Engineer: The target is adenylyl-sulfate kinase from Planctomycetia: MLIAMAGLPGSGKSTLASRLAEALGGVVLSKDVVRAALFAPSVLDYSAAQDEIAMSAVYRAADYILRADPGRAVFLDGRTFSKPGQLDAPIALAASLNQPLQVIECACSDTLACARLEADHRAGTHPAGNRTPEMYAGVRAAAVPLTVPRLTLDTGALSLEDCVSRALAYLSRH

The starting nanobody, numbered sequentially along its chain, is: DVQLVESGGGLVQPGGSLRLSCAASESIFSTAFLAWYRQGPGEQRELVAVIFASGLTDYADSVKGRFTISRDNAKNMVYLLMSNLRPEDTAVYYCNRGRRDPWGQGTQVTVSS

Co-folded model of the target and the binder:
């Protein structure tokens, strides 16, 4: 199973992806983790080029895993999929595997997203050190609505357990 | 490709019980979930029960409290224990990994007086 985790920074998609991977015996492929592993602090710049390199590695790993084990759940995390064409690569990957792409979108208020980002930044708990309210404002301004079939979860209105339950129902029925 | 073979169907009276089995041709250990589906006469195939890799389960509202799904990863088996059977449970039952595998022949369950 190939699952794209969509949503703006601070929307809770990484937390949900981890919980879903536990329930499904699957794996999370995180762009932010891969980028941090590939680019030492002295060369880490969070550029679009580094982002594409990290995502290229993520997609290649997903292809390898799902060709060996098509029944495994693989979550693509760390890209917002909020820019035009960002879903083109995972759509093409899913098609090459003869599998549907499943999309889960996490949404919340801008206020809640920024509060989560500030808490994570202060605690140093996220692999990407640039996840600030200022970065959020730029990403939000550039975002366009998704038009693909998806599950949309309001992570500000739903508990984490409710999000997990709804996502499991969606993934098993889709 | 995993082949899934259903068995354990039959004719039963209302209120009766059956246990269905699904044998997988290879390991299901890493499979995200397995599910039972049913198709009644002139109906579309519907999800009945699902079991996730964690052991979590979910059921269609029409069978909650009457049916129990389980899996044995060591034996590559999935089971559906059906209790308090009703005439509307009459269907061909299939197991699958979210409609991703070729459908097996299924197993017929008939509930009639």
């Amino acid at each position: 199973m190939l699952i794209a985790m969509a949503g703006l920074p601070g929307s809770g998609k990484s937390t949900l992806a981890s919980r879903l991977a536990e329930a499904l015996g699957g794996v999370v492929l995180s762009k932010d983790v891969v980028r941090a592993a590939l680019f030492a602090p002295s060369v880490l710049d969070y550029s679009a080029a580094q982002d594409e390199i990290a995502m290229s590695a993520v997609y290649r790993a997903a292809d390898y895993i799902l060709r060996a084990d098509p029944g495994r759940a693989v979550f693509l995390d760390g890209r917002t999929f909020s820019k035009p064409g960002q879903l083109d690569a995972p759509i093409a990957l899913a098609a090459s595997l003869n599998q549907p792409l499943q999309v889960i979108e996490c949404a919340c208020s801008d206020t809640l997203a920024c509060a989560r980002l500030e808490a994570d930044h202060r605690a140093g708990t996220h692999p990407a050190g640039n996840r600030t309210p200022e970065m959020y404002a730029g990403v939000r301004a550039a975002a366009v609505p998704l038009t693909v079939p998806r599950l949309t979860l309001d992570t500000g209105a739903l508990s984490l357990e409710d999000c997990v339950s709804r996502a499991l129902a969606y993934l098993s029925r889709h | 490709d995993v082949q899934l073979v259903e068995s354990g169907g039959g004719l039963v009276q209302p209120g009766g019980s059956l246990r269905l089995s699904c044998a997988a041709s290879e390991s299901i250990f890493s499979t995200a979930f397995l599910a039972w589906y049913r198709q009644g006469p002139g109906e579309q195939r519907e999800l009945v029960a699902v079991i996730f890799a964690s052991g979590l389960t979910d059921y269609a509202d029409s069978v909650k409290g009457r049916f129990t799904i389980s899996r044995d990863n060591a034996k590559n088996m999935v089971y559906l224990l059906m209790s308090n059977l009703r005439p509307e449970d009459t269907a061909v039952y299939y197991c699958n990994r979210g409609r991703r595998d070729p459908w097996g022949q299924g197993t017929q369950v008939t509930v009639s007086s």

Analyst: Every structure and binding outcome here is a computed prediction, with no assay behind it.

Engineer: Can I order Ser54 to Asp without worrying about losing binding?

Analyst: No, predicted binding drops sharply. Ser54, in CDR2, rests against the target's Ala23 and hydrogen-bonds to its backbone. With Asp, the binder has no reliable placement. Serine's hydroxyl can donate a hydrogen bond to a backbone carbonyl, whereas a carboxylate cannot and is probably repelled.

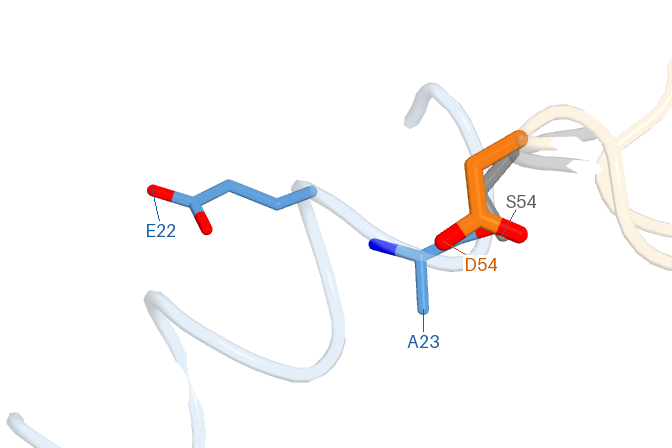
Ser54 to Asp overlaid on the earlier pose, with the old side chain gray, the new one orange and target Glu22 and Ala23 blue. Only one of the repeated predictions is pictured each time, with dashes for its possible hydrogen bonds; a bond that most other predictions lack is treated as absent in the text.

Engineer: Does Phe52 to Leu reduce the binder's affinity for the target?

Analyst: Yes, it greatly reduces predicted affinity. This CDR2 ring lies against the target's Leu24, Leu168 and Ser172, bridging two helices. The Leu variant gives no trustworthy complex. Leucine is also hydrophobic, so the patch probably needs the ring's size and flat shape.

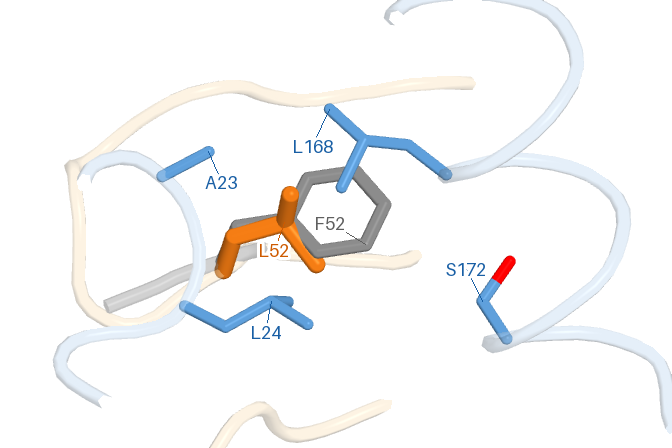
Phe52 to Leu overlaid on the earlier pose, near target Leu24, Leu168 and Ser172.

Engineer: Would the binder bind better or worse after Arg100 to Ser?

Analyst: Much worse, by prediction. Arg100, in CDR3, touches the target's Met1 and hydrogen-bonds to its Gln102. Serine is probably too short to reach them, though the variant's position is too uncertain to confirm that.

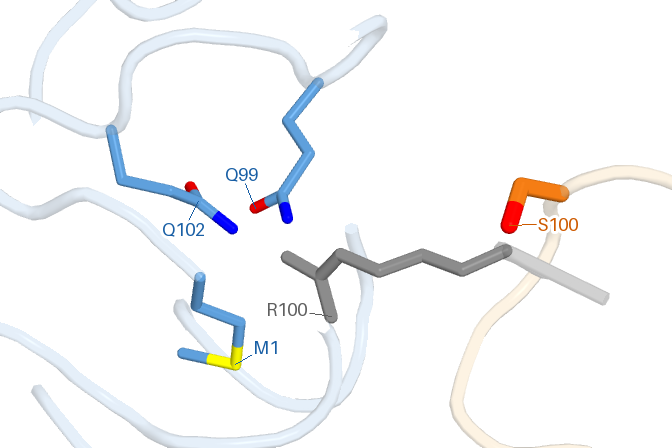
Arg100 to Ser, with target Met1, Gln99 and Gln102.

Engineer: Can I order Ala53 to Arg and expect to keep binding?

Analyst: No, binding likely falls a long way. Ala53, in CDR2, sits against the target's Leu24, and with Arg no convincing arrangement emerges. A long, charged side chain may be too much to accommodate so close to the target.

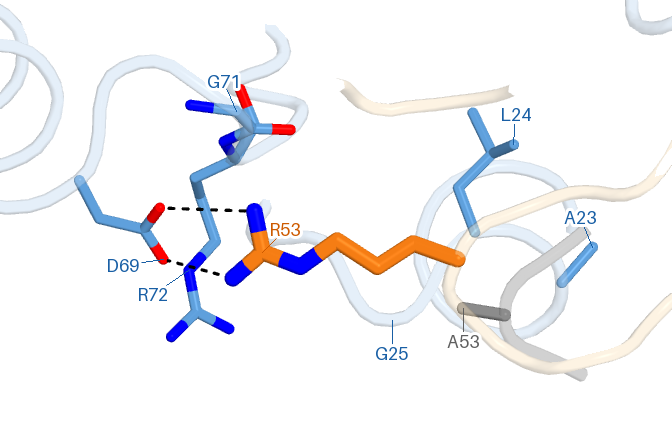
Ala53 to Arg, with target Leu24, Gly25, Asp69 and Arg72.

Engineer: Does Phe33 to Ile reduce affinity?

Analyst: Yes, the predicted loss is large. Phe33, in CDR1, nestles against the target's Met1, Leu171 and Ser172, where its two ends meet. The Ile variant finds no dependable fit. A shorter, branched side chain presumably cannot cover the same surface.

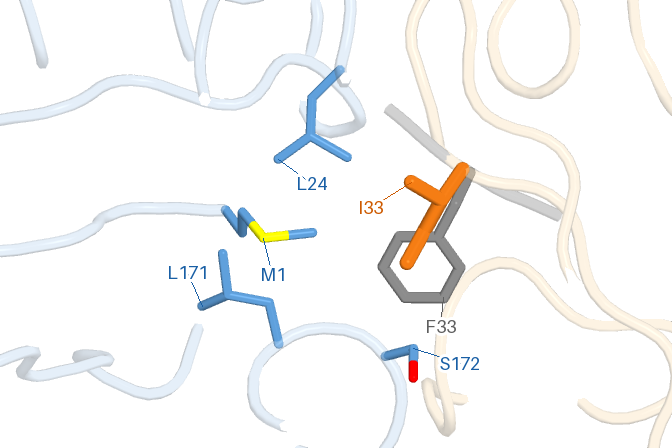
Phe33 to Ile, with target Met1, Leu171 and Ser172.

Engineer: Is binding better or worse after Asp58 to Asn?

Analyst: Far worse in the prediction, with the binder's placement left uncertain. Asp58, in CDR2, only grazes the target's Ala169 and Arg173, so direct contacts hardly explain it. Removing a negative charge near that arginine may be the cause.

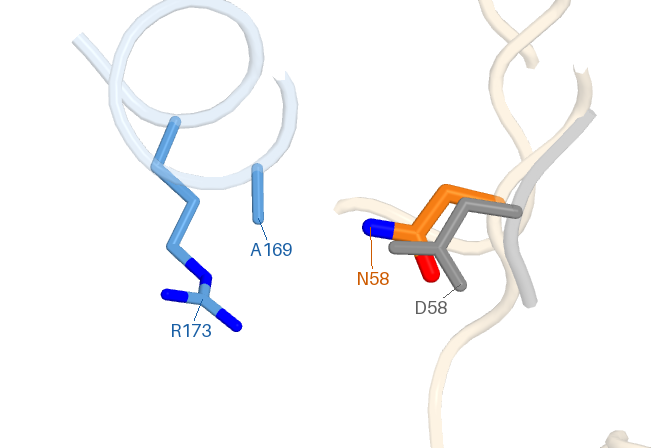
Asp58 to Asn, with target Ala169 and Arg173.

Engineer: Can I order Gly98 to Asn without losing binding?

Analyst: Yes, binding should improve, and this becomes the best design so far. Gly98, in CDR3, makes no consistent contact. Asn98 reaches the target's Met1 and hydrogen-bonds to the backbone of its Gly71, so a small amide seems to fill unused space. Meanwhile, the binder's Arg100 gives up its bond to the target's Gln102 and settles against the target's Gln99.

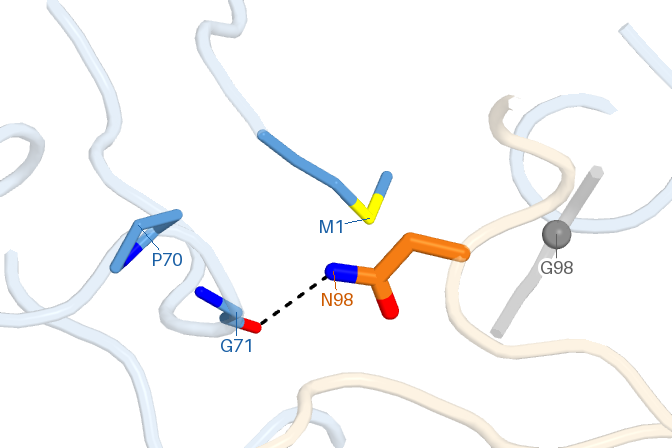
Gly98 to Asn, with target Met1, Pro70 and Gly71.

Engineer: With Asn98 in place, do Ala32 to Ser and Phe33 to Tyr together reduce affinity?

Analyst: Yes, predicted affinity falls steeply. In CDR1, Ser32 keeps alanine's contact with the target's Leu24 and its backbone bond to Gly71, and adds a side-chain bond to that glycine. Tyr33 still touches the target's Met1 and Ser172 and bonds to the Ser172 backbone, but loses Leu171. The new hydrogen bonds may not repay the cost of burying hydroxyls, though neither swap can be blamed individually.

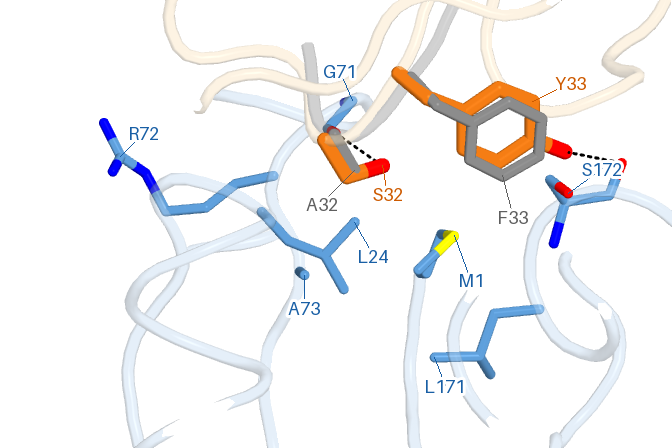
Ala32 to Ser and Phe33 to Tyr, with target Met1, Leu24, Gly71, Leu171 and Ser172.

Engineer: Would it bind better or worse after Arg99 to Ile?

Analyst: Much worse, the prediction says. The binder's Arg99, in CDR3, lies along the target's Arg173 and hydrogen-bonds to its backbone, while Ile only brushes it. The binder's Val50 also loses the target's Ser172, and Arg100 loses the target's Gln99. Arginine's reach and hydrogen-bond donors seem to help hold this edge in place.

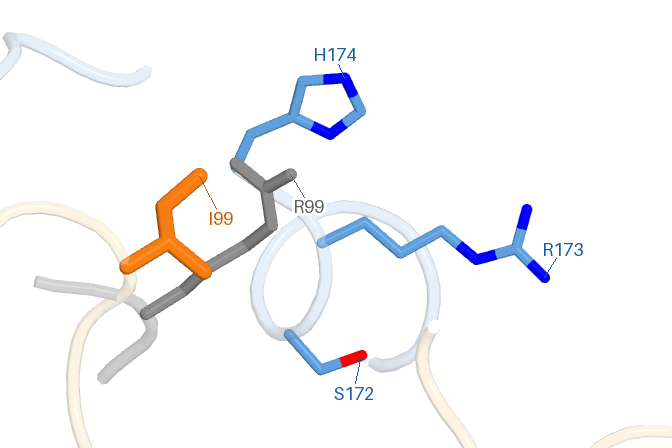
Arg99 to Ile, with target Ser172, Arg173 and His174.

Engineer: Can I safely order Ala53 to Asn?

Analyst: Yes, binding is expected to improve. Asn53 keeps the contact with the target's Leu24, extends to Gly25 and gains a backbone-to-backbone hydrogen bond with Ala23. Unlike arginine, a compact, neutral side chain seems to fit where this helix gives way to a loop. The best design so far now carries Asn53 and Asn98.

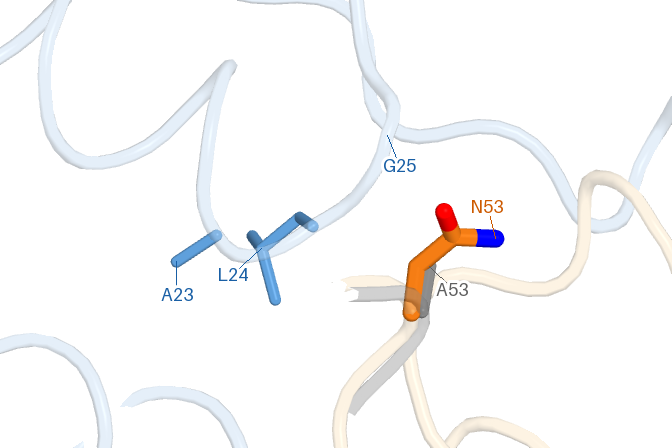
Ala53 to Asn, with target Ala23, Leu24 and Gly25.

Engineer: Does pairing Phe52 to Ile with Arg99 to Asp reduce affinity?

Analyst: Yes, drastically in the prediction, and no credible complex forms. The swaps remove the ring against the target's Leu24, Leu168 and Ser172, and the arginine against its Arg173 and His174. Both positions have already proved sensitive, so either could be responsible.

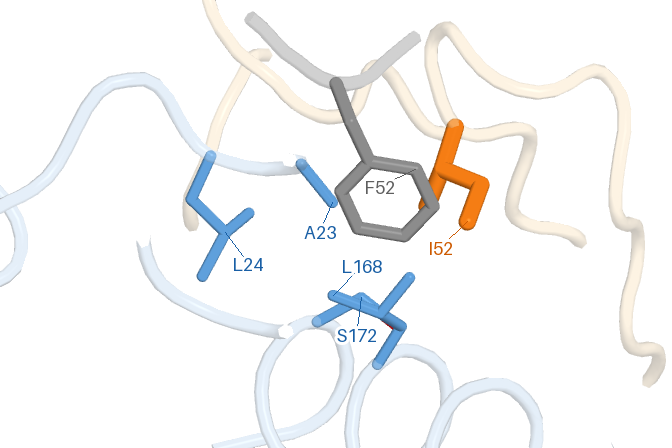
Phe52 to Ile, one of the paired swaps, with target Leu24, Leu168 and Ser172.

Engineer: Would it bind better or worse after Arg100 to Tyr?

Analyst: Worse, as modelled. Arg100 touches the target's Gln99, while Tyr also reaches its Met1, Pro100 and His174, with hydrogen bonds to Gln102 and the His174 backbone. But the binder shifts. CDR1 gains contacts with the target's Ala23 and Leu24, while Ser30 loses Asp69, Ala32 loses Gly71 and Phe33 loses Met1. The bulky ring appears to win local contacts at the expense of the overall fit.

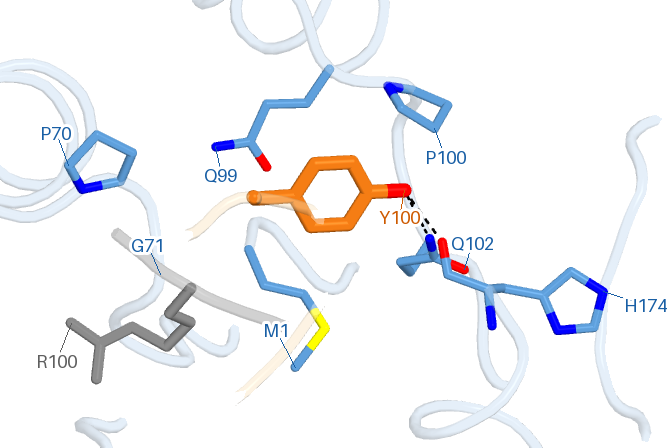
Arg100 to Tyr, with the old binder overlaid on the new pose, near target Met1, Gln99, Pro100, Gln102 and His174.

Engineer: Can I order Phe52 to Arg without risking binding?

Analyst: No, expect a large drop. The variant cannot be placed with any certainty. Arginine has length, but it probably suits the target's Leu24 and Leu168 poorly, offering a charge where they had an aromatic ring.

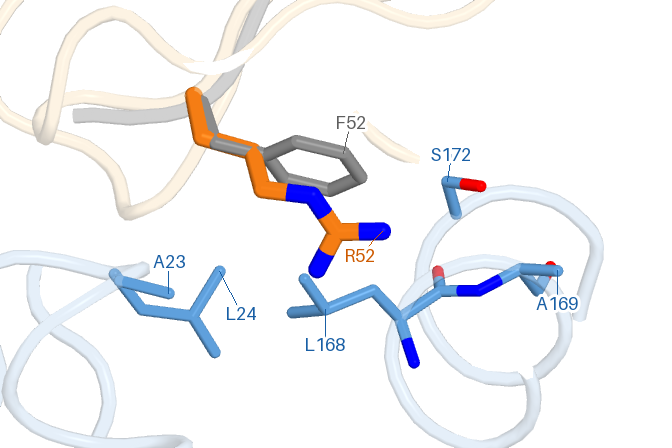
Phe52 to Arg overlaid on the earlier pose, near target Leu24, Leu168 and Ser172.

Engineer: Does Phe52 to Tyr reduce affinity?

Analyst: Yes, predicted affinity falls, though less than with the nonaromatic replacements. Tyr retains the contacts with the target's Leu24, Leu168 and Ser172, and adds hydrogen bonds to Ser172 and the Leu168 backbone. Those contacts don't explain the decline. The best design so far keeps Phe52.

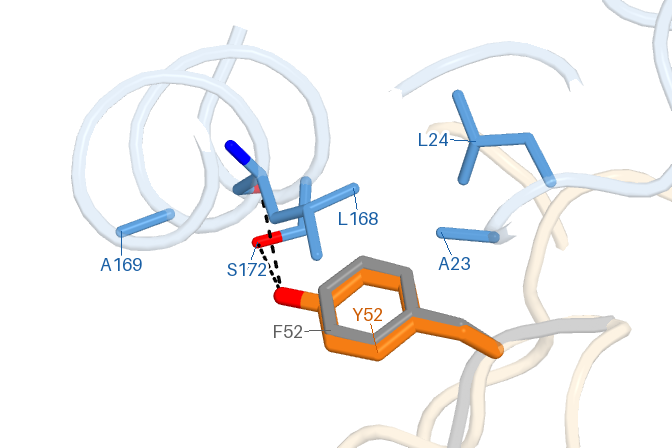
Phe52 to Tyr, with target Leu24, Leu168 and Ser172.

Engineer: Would it bind better or worse with Phe52 to Tyr and Arg100 to Gln together?

Analyst: Better, by prediction, and both swaps join the best design so far. Tyr52 stays against the target's Leu24 and Leu168 and bonds to the Leu168 backbone, but leaves Ser172. Gln100 touches the target's Pro100 as well as its Gln99, and the binder's Arg99 gains a bond to the backbone of the target's His174.

Since Tyr52 alone does worse, Gln100 makes the difference in this pairing, perhaps by offering reach without tyrosine's bulk. Whether it would help alongside Phe52 is untested.

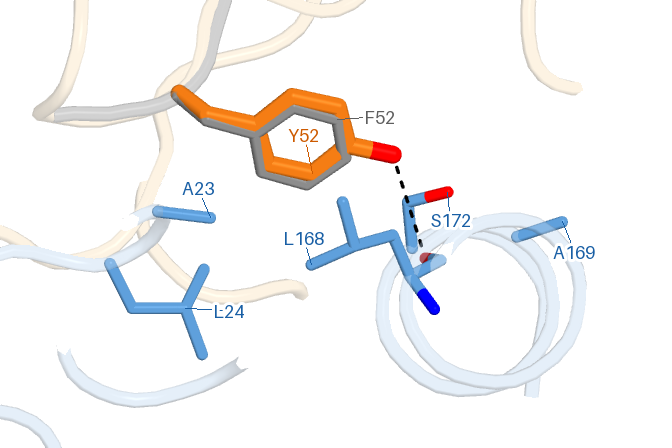
Phe52 to Tyr, one of the paired swaps, with target Leu24, Leu168 and Ser172.

Engineer: Can I order Thr31 to Pro without worrying about binding?

Analyst: No, binding likely drops. Either residue at this CDR1 position only skims the target's Leu24 and Gly71, and the losses lie elsewhere. Ser30's bond to the target's Asp69 goes, as do Asp58's salt bridge with its Arg173 and Gln100's contact with its Gln99. Proline may constrain the loop enough to unsettle the binder.

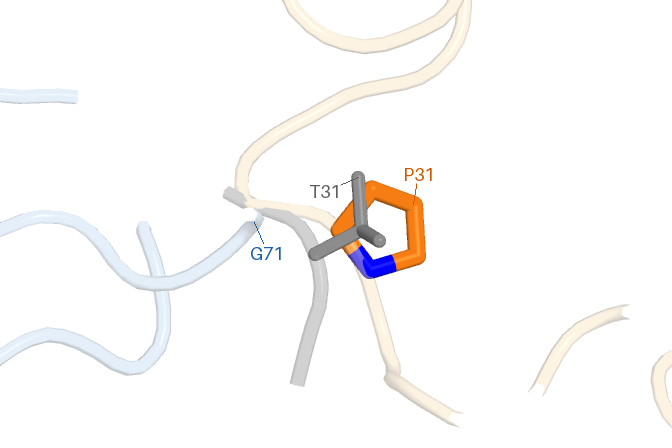
Thr31 to Pro, with target Gly71.

Engineer: Which design is best overall?

Analyst: The one with Tyr52, Asn53, Asn98 and Gln100. It is predicted to bind far better than the start, with a confidently modelled interface.

Its sequence is: DVQLVESGGGLVQPGGSLRLSCAASESIFSTAFLAWYRQGPGEQRELVAVIYNSGLTDYADSVKGRFTISRDNAKNMVYLLMSNLRPEDTAVYYCNRNRQDPWGQGTQVTVSS

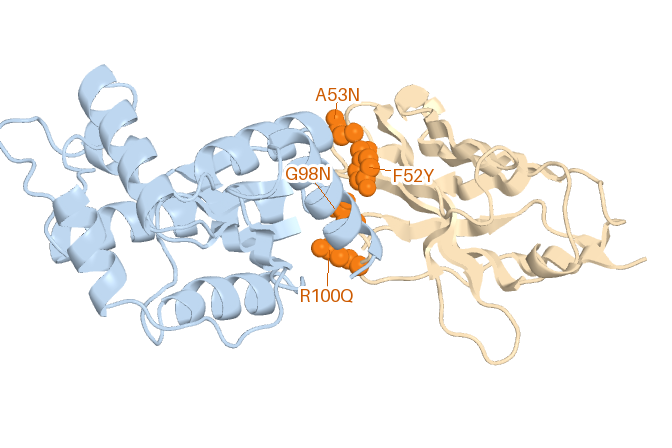
The final complex, with the target pale blue, the binder pale orange and the side chains that differ from the start as orange spheres.

Engineer: So what does this target want from a binder?

Analyst: The predictions favor aromatic rings at its core: Phe33 against the target's Met1 and Leu171, and a ring at binder position 52 across its Leu24 and Leu168. Tyr there comes out ahead only when paired with Gln100.

Around that core, they favor compact, neutral polar residues: Asn53 and Ser54 by the target's Ala23, and Asn98 by its Gly71. In CDR1, Ser30 and Ala32 hydrogen-bond to the target's Asp69 and Gly71. Near the target's C terminus, they favor a negative Asp58 facing Arg173 and a long Arg99 bonding to the backbone, with a medium-sized Gln100 against the target's Gln99 and Pro100.

They disfavor nonaromatic residues at binder positions 33 and 52, Arg at 53, Asp at 54, Pro at 31, Ser or Tyr at 100, Ser32 combined with Tyr33, and giving up Asp58 or Arg99. Extra hydrogen bonds alone do not guarantee better predicted binding, so check that each swap preserves the surrounding fit.